Scientist: The target is an ADF-H domain-containing protein from Ectocarpus: MQVGEAKALHTTKRSSGIDVSDASLAEAWASIRTDGEPQTNWCAFTYAEGSNSVIKLLGSGIGGVSELCSTLLDSMVAFCGVRVGDDKGSARFHRILFVGEEVGGMKKGRAALAKNAVFAVFEGASGGDHDFSSVEDLSVASVFQ

The starting antibody Fv, numbered sequentially along each chain, is: VH: EVQLVESGGGLVQPGGSLRLSCAASEFTISDYMMSWVRQAPGKGLEWVSVILQSGSTFYADSVKGRFTISRDNSKNTLYLQMNSLRAEDTGVYYCARNSLPGLDYWGQGTLVTVSS VL: DIQMTQSPSSLSASVGDRVTITCQASQDIEDNLNWYQQKPGKAPKLLIFDADNLYTGVPSRFSASGSGTDFTFTISSLQPEDIATYYCHQDYSDPQTFGQGTRLEIK

Modelled complex:
Amino acid sequence: MQVGEAKALHTTKRSSGIDVSDASLAEAWASIRTDGEPQTNWCAFTYAEGSNSVIKLLGSGIGGVSELCSTLLDSMVAFCGVRVGDDKGSARFHRILFVGEEVGGMKKGRAALAKNAVFAVFEGASGGDHDFSSVEDLSVASVFQ
Amino acid sequence: EVQLVESGGGLVQPGGSLRLSCAASEFTISDYMMSWVRQAPGKGLEWVSVILQSGSTFYADSVKGRFTISRDNSKNTLYLQMNSLRAEDTGVYYCARNSLPGLDYWGQGTLVTVSS
Amino acid sequence: DIQMTQSPSSLSASVGDRVTITCQASQDIEDNLNWYQQKPGKAPKLLIFDADNLYTGVPSRFSASGSGTDFTFTISSLQPEDIATYYCHQDYSDPQTFGQGTRLEIK
Repeated sequence: MQVGEAKALHTTKRSSGIDVSDASLAEAWASIRTDGEPQTNWCAFTYAEGSNSVIKLLGSGIGGVSELCSTLLDSMVAFCGVRVGDDKGSARFHRILFVGEEVGGMKKGRAALAKNAVFAVFEGASGGDHDFSSVEDLSVASVFQ
Repeated sequence: EVQLVESGGGLVQPGGSLRLSCAASEFTISDYMMSWVRQAPGKGLEWVSVILQSGSTFYADSVKGRFTISRDNSKNTLYLQMNSLRAEDTGVYYCARNSLPGLDYWGQGTLVTVSS
Repeated sequence: DIQMTQSPSSLSASVGDRVTITCQASQDIEDNLNWYQQKPGKAPKLLIFDADNLYTGVPSRFSASGSGTDFTFTISSLQPEDIATYYCHQDYSDPQTFGQGTRLEIK
């Protein structure tokens, strides 16, 4: 249910100063957590235009980490959720903070402070938390293979 | 009750050095960005320097090359080493925590006077 | 460097008046604008963060708005304890910068 979109822009932020109330965030993660065909297996969140506090959906898809990497820029902060399956039909769910190499110092510091508030959207992430600053490093990371 | 307590201010001649300390309690200093902000007598606030969670540092142009921000995580203490001091460096020096809600905690300041 | 210009530099108003202070950034800083109150001999206190959010414990008569380059701070009904100097502050990029301050007095 998409509720509170206008509300998120005009309301006092609750506890962390980070607004994750956009329903599309939880919906994207729910699609990744739910077994499906085709299987949604990545999503990425970023800051809404004109804000360093409101989080919006950047994208999601079925093309795995390779497709996620195609959406990322050196100048971007992104909070990503990834599903990786194995040969046994099990899935692992990972949380990724991507802070591109060109991101300025204040924005890097703010991203680090925001991590836990945004990562709370990614419920049940048993594969752990990861930090990356390079699309190249993310694209070859063995933990997602 | 987060607290920040500055110390190390005093009177110094131009060209001299001082080291300021800021002891933090009730939070872990390395979990935040930490800034120094100064205020000349009767004047406005001027940001001086920040140290990020990673340890990366940034400076105002007016102090670059003369001042060094650092921290000792084992003592939960922020420092500002001030070298080659000038009269225009005179003022009250505050340490402040950079948080998502801005500079949310400030010390009470320590006075630095640079005078011949 | 991002320059922050406050208006007015000083202001005199009566108890109960609506008070408005403006802050203009020399470039787009999105919503990364904070407001502080400083009383004589004291450290500044955070009132408003990220353009329009009230910090914990700040009375509801304080409010703010804006984004991009133009920001406004308002006291809806001035109280005697609001005598202070008010500063805007951008934390969008380093070096961080403050406005020059607005000294507020009660008539």

All structures and mutation effects here are computed predictions, not measurements.

VH Pro101, in CDR-H3, has no steady contact with the target. Would the antibody bind better or worse after Pro101→Leu?

Colleague: Much better, by prediction. Leucine brushes the target's Ser15, Ser16 and Gly17. Those contacts are light, so losing proline's backbone constraint may also help the loop settle. This becomes the current lead.

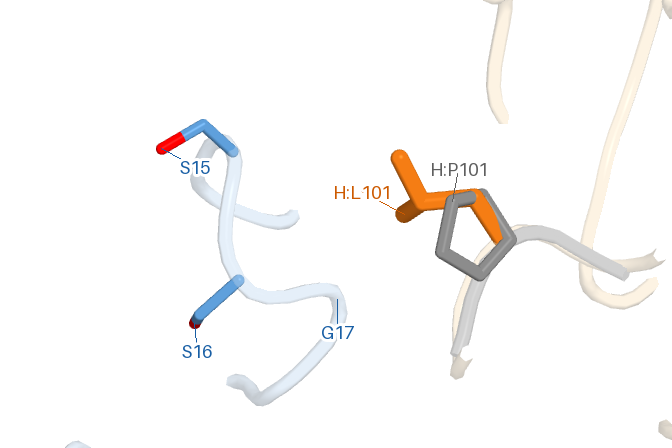
VH Pro101→Leu beside target Ser15, Ser16 and Gly17, with the old side chain gray, the new one orange and target residues blue. These views use one predicted model apiece and draw its polar contacts as dashes; some don't hold up in repeat predictions, and the text doesn't count them.

Scientist: Next come VH Leu52→Ile and VL Asn32→Ala. The leucine rests on target Gly105, and the asparagine hydrogen-bonds to target Asn52. Beneficial, detrimental or neutral?

Colleague: Predicted beneficial, and both carry forward. Isoleucine grazes target Gly105, Lys108 and Gly109. Alanine only skims target Asn52, which loses a hydrogen bond to VL Glu30 but gains them with VL Asp31 and Asp50. The smaller residue may make room for those partners, though neither mutation is tested alone.

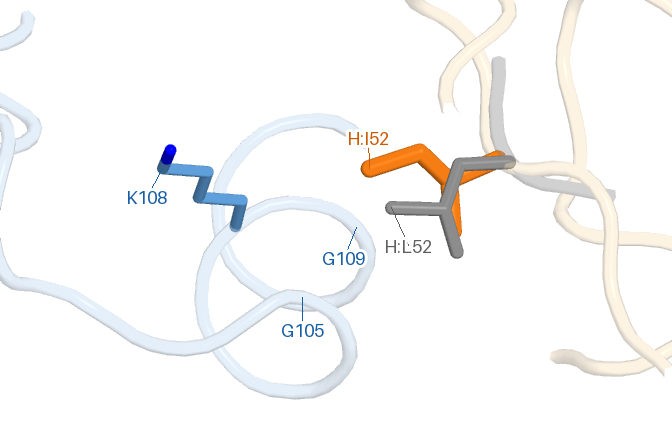
VH Leu52→Ile with target Gly105, Lys108 and Gly109.

Scientist: VL Asp91 forms a salt bridge with target Arg110. Is Asp91→Ser a gain or a loss?

Colleague: Neither, in the prediction, so the current lead stays. Serine gives up the bridge and just reaches target Met106. Perhaps VL Asp50, which also pairs with that arginine, supplies enough negative charge.

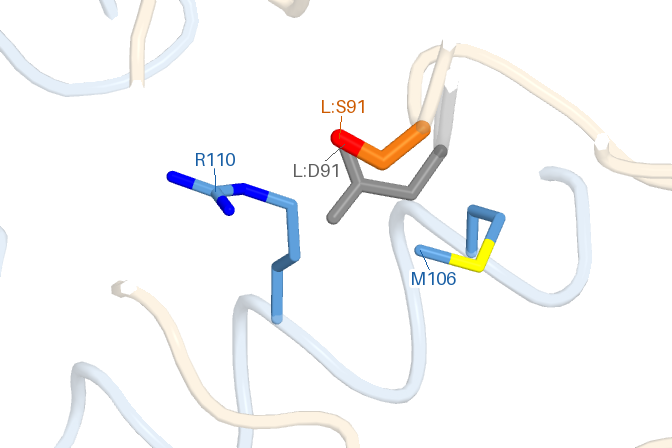
VL Asp91→Ser with target Met106 and Arg110.

Scientist: Now combine VL Asp91→Ser with VH Asn98→Leu and VL Asn53→Asp. VH Asn98 grazes target Met106 and Leu113, and VL Asn53 grazes target Arg14. How does affinity respond?

Colleague: No discernible change is predicted, and none is kept. Leucine settles against target Met106, serine again loses the bridge, and the new aspartate finds no steady partner. The added hydrophobic contact may be worth little, or be offset.

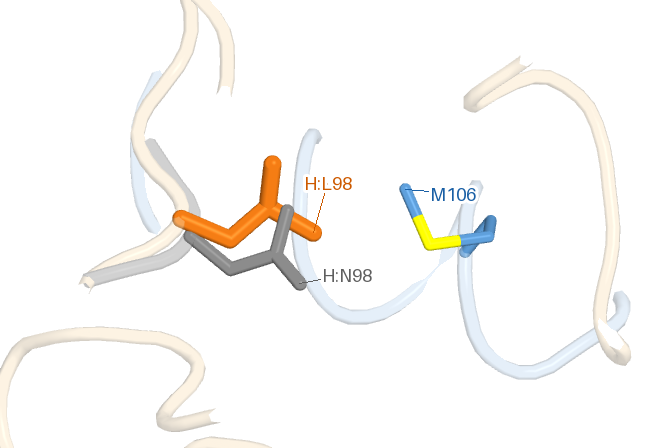
VH Asn98→Leu near target Met106, with the old binder laid onto the new pose.

Scientist: VH Ile29 has no regular target contact. Is the Ile29→Val mutant at least as good as the current lead?

Colleague: It is predicted to match it, without replacing it. Valine also stays clear of the target, so the missing carbon probably goes unnoticed.

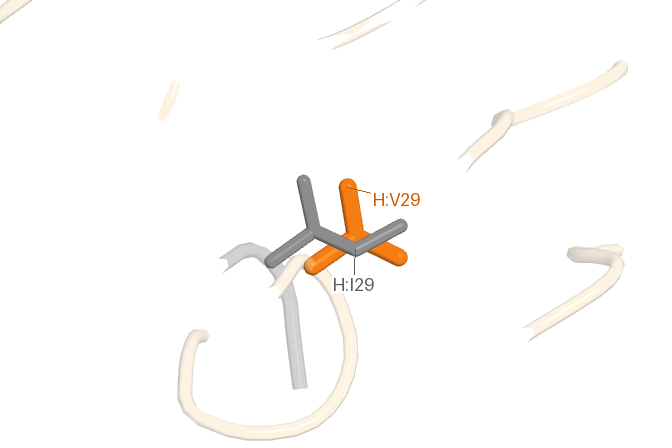
VH Ile29→Val, with no target residue close enough to draw.

Scientist: What are VL Asn53→Ser and Asp91→Ser likely to do together, at the target's Arg14 and Arg110 respectively?

Colleague: Likely nothing, so neither is adopted. VL Ser53 skims target Arg14 as asparagine does, and VL Ser91 again trades the bridge for a faint touch on target Met106. Both positions seem tolerant.

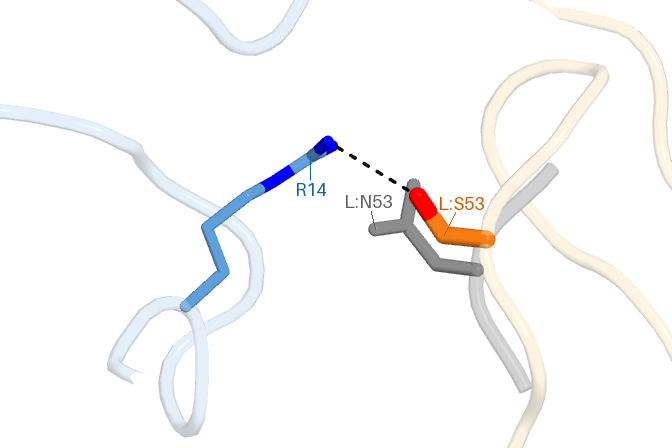
VL Asn53→Ser with target Arg14.

Scientist: VH Ile52 grazes the target's Gly105 helix, VL Tyr92 lies against target Lys107, and VL Asp94 against target Met106. Better or worse after VH Ile52→Lys, VL Tyr92→Leu and VL Asp94→Glu?

Colleague: Far worse, apparently, and all are dropped. The prediction finds no reliable binding arrangement, so there are no new contacts to read. Lysine near target Lys108 could bring charge repulsion, but any of the three could be responsible.

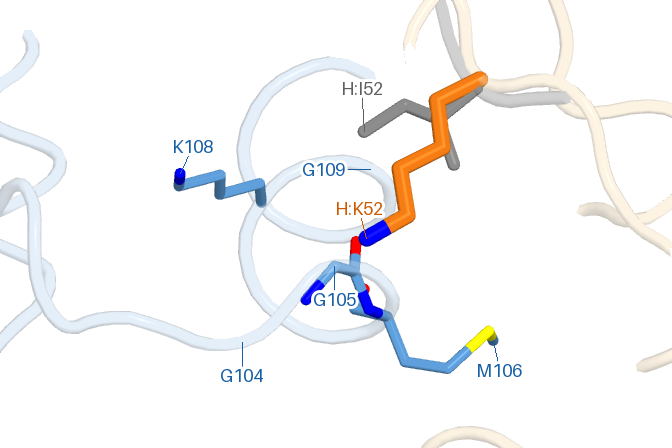
VH Ile52→Lys with target Gly104, Gly105, Met106, Lys108 and Gly109, the mutant laid onto the earlier design's pose.

Scientist: VL Ile29 makes no lasting target contact. Which label fits Ile29→Val: beneficial, detrimental or neutral?

Colleague: Neutral, as computed, and the current lead stands. Valine makes none either, and its similar branched shape probably preserves the loop.

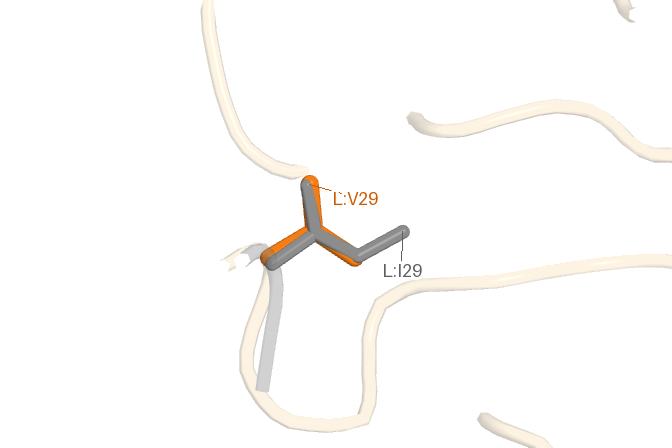
VL Ile29→Val, with no target residue near enough to show.

Scientist: VH Phe58 covers target Gly105, and VL Asn53 brushes target Arg14. Gain or loss for VH Phe58→Tyr with VL Asn53→Asp?

Colleague: Neither is predicted, so both are set aside. Tyrosine keeps the ring on the glycine. Aspartate forms a salt bridge with target Arg14, while VL Asp50 loses its hydrogen bond to target Asn52. These may cancel, or a bridge at the edge may add little.

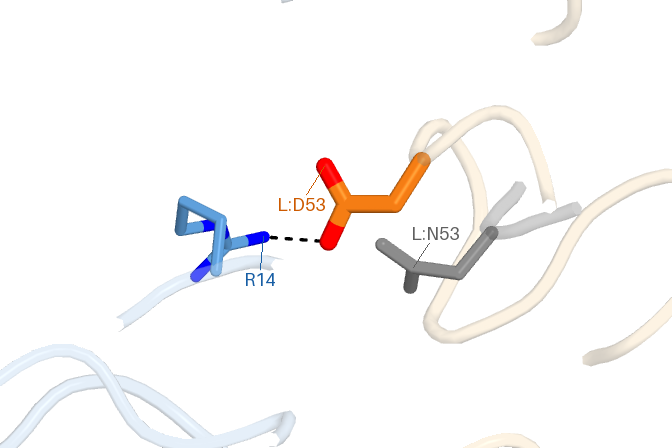
VL Asn53→Asp with target Arg14.

Scientist: Evaluate VH Asn98→Ile with VL Asp31→Tyr. The asparagine skims target Met106 and Leu113, and the aspartate hydrogen-bonds to target Ser51 and Asn52.

Colleague: Predicted affinity falls sharply, and the pair is discarded. The pose shifts, tyrosine lands on target His10, and isoleucine only grazes target Leu113. VH Leu100 loses target Ile18, and VL Asp50 its bond to target Asn52. I suspect the bulky ring cannot replace aspartate's hydrogen bonds, but isoleucine may contribute.

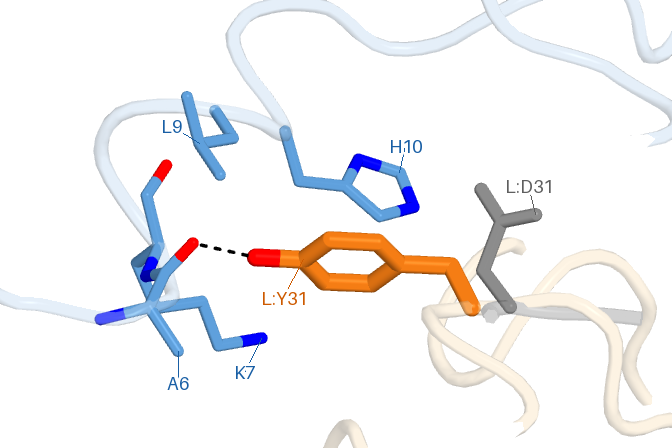
VL Asp31→Tyr with target Ala6, Lys7, Leu9 and His10, the old binder laid onto the new pose.

Scientist: VH Leu100 nestles among target Gly17, Ile18, Arg110, Leu113 and Ala114. Does Leu100→Ile at least equal the current lead?

Colleague: No, it falls short in the prediction and is dropped. Isoleucine keeps most of those neighbors, but a backbone hydrogen bond replaces the packing against target Arg110, and VL Asp50 loses its bond to target Asn52. Branching nearer the backbone probably suits this pocket less well.

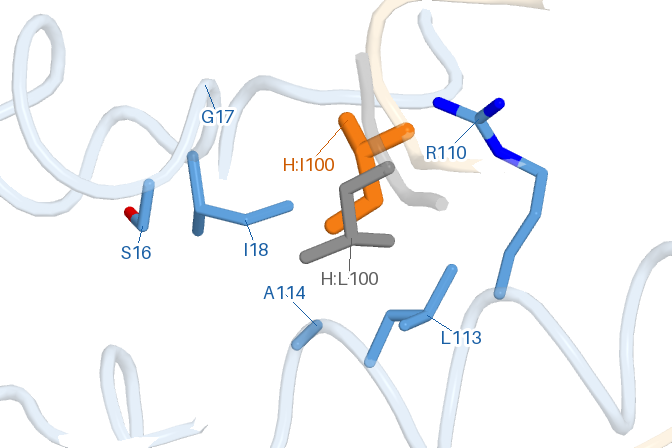
VH Leu100→Ile with target Ser16, Gly17, Ile18, Arg110, Leu113 and Ala114.

Scientist: In VL, Asn53 grazes target Arg14, Pro95 has no steady contact, and Gln96 leans on target Met106. What are Asn53→Asp, Pro95→Val and Gln96→Asn likely to do?

Colleague: Likely enhance binding, so this mutant becomes the current lead. Aspartate brushes target Thr11 and Lys13, valine stays out of contact, and asparagine only skims target Met106. VL Asp94 moves from that methionine onto target Gly105, hydrogen-bonding to its backbone, while VL Asp31 and Asp50 each lose a bond to target Asn52. Since Asn53→Asp appears in neutral mutants, a reshaped CDR-L3 is plausible, though unproven.

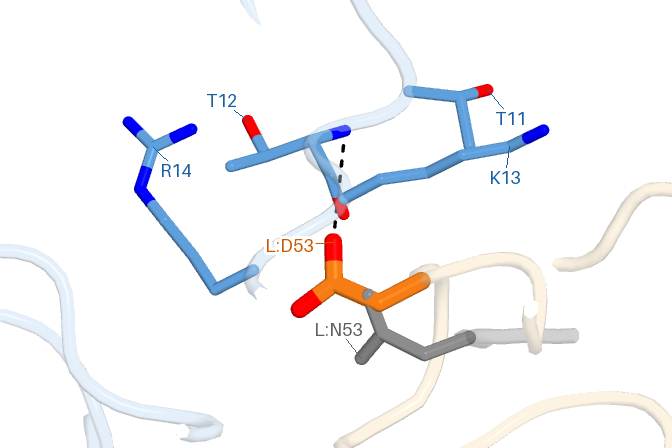
VL Asn53→Asp with target Thr11, Thr12, Lys13 and Arg14.

Scientist: VL Ala32 skims target Asn52. VL Asp94 sits against target Gly104 and Gly105, hydrogen-bonding to the backbone of Gly105 and Met106. Better or worse after Ala32→Gln and Asp94→Trp?

Colleague: Much worse, by prediction, and neither is kept. Glutamine bonds to target Asn52 and Arg110, and tryptophan spreads over target Gly105, Met106, Lys108 and Gly109. But the pose shifts, pulling VH Ile52 and Phe58 off target Gly105 and VH Gln53 off Gly109. Added bulk at either site may displace the antibody, and tryptophan lacks the carboxylate suited to a helix's first turn.

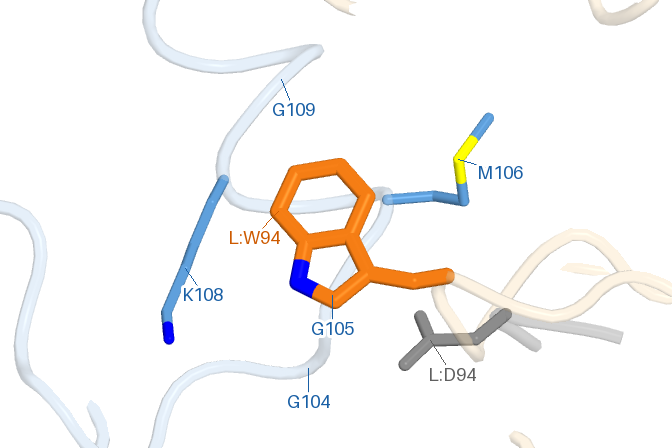
VL Asp94→Trp with target Gly104, Gly105, Met106, Lys108 and Gly109.

Scientist: VL Asp91 now rests on target Met106, and VH Ile29 is out of contact. How would you label VL Asp91→Ser with VH Ile29→Val?

Colleague: Predicted neutral, leaving the current lead unchanged. Serine touches the methionine more lightly, and valine stays away. VH Met33 gains contact with target Arg110, and VL Asp31 and Asp50 regain bonds to target Asn52, so those bonds alone don't seem decisive.

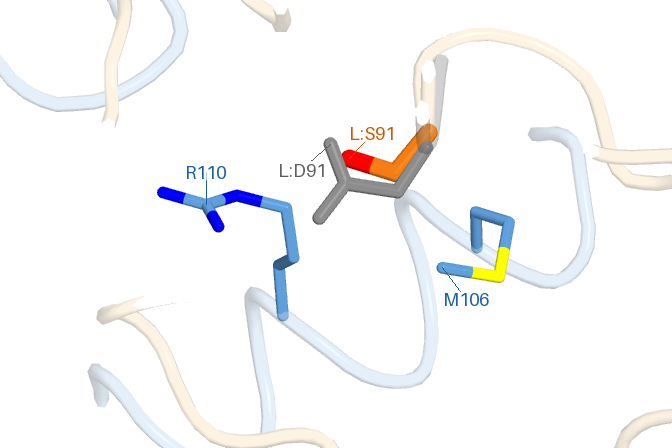
VL Asp91→Ser with target Met106 and Arg110.

Scientist: VH Tyr32 lies against target Leu113. Is Tyr32→Phe a gain or a loss?

Colleague: Neither, as modelled, so tyrosine stays. Phenylalanine makes the same contact, suggesting the hydroxyl is dispensable.

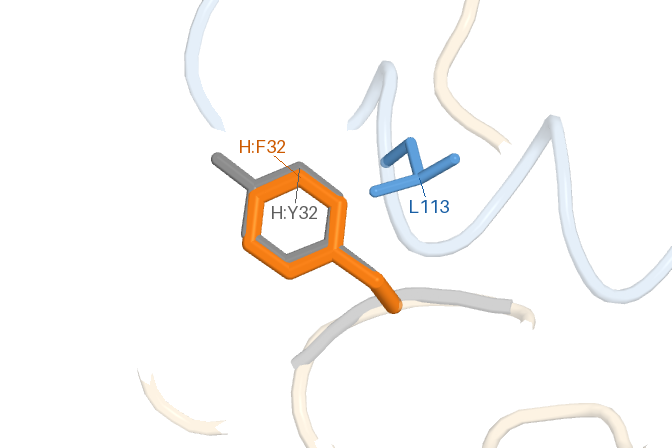
VH Tyr32→Phe with target Leu113.

Scientist: Which design comes out best overall?

Colleague: The one carrying VH Leu52→Ile and Pro101→Leu, with VL Asn32→Ala, Asn53→Asp, Pro95→Val and Gln96→Asn. It is predicted to bind far better than the start, with a confidently modelled interface: VH: EVQLVESGGGLVQPGGSLRLSCAASEFTISDYMMSWVRQAPGKGLEWVSVIIQSGSTFYADSVKGRFTISRDNSKNTLYLQMNSLRAEDTGVYYCARNSLLGLDYWGQGTLVTVSS VL: DIQMTQSPSSLSASVGDRVTITCQASQDIEDALNWYQQKPGKAPKLLIFDADDLYTGVPSRFSASGSGTDFTFTISSLQPEDIATYYCHQDYSDVNTFGQGTRLEIK

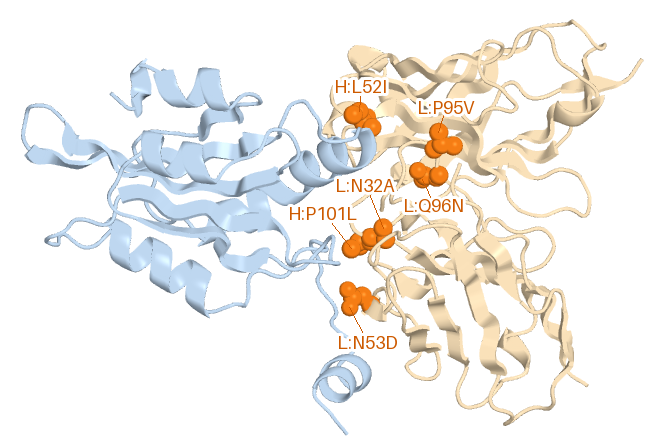
The final complex, with the target pale blue, the binder pale orange and side chains that differ from the start as orange spheres.

Scientist: So what does this target want from a binder?

Colleague: The predictions favor close nonpolar cover of its Gly105 to Ala114 helix, using VH Met33, Ile52 and aromatic rings at VH 32 and 58, with VH Gln53 bonding to the backbone. They prefer leucine to isoleucine at VH 100, and to proline at VH 101.

The favored design also places aspartates at VL 31 for the target's Ser51 loop, VL 50 for target Arg110, and VL 94 for the start of the helix. VL 53, VL 91 and position 29 of either chain tolerate the small substitutions tried.

The predictions argue against large aromatics at VL 31 or 94, glutamine at VL 32 and lysine at VH 52, though each appears only alongside other mutations. Above all, they disfavor extra contacts that come at the cost of shifting the antibody's seat on that helix.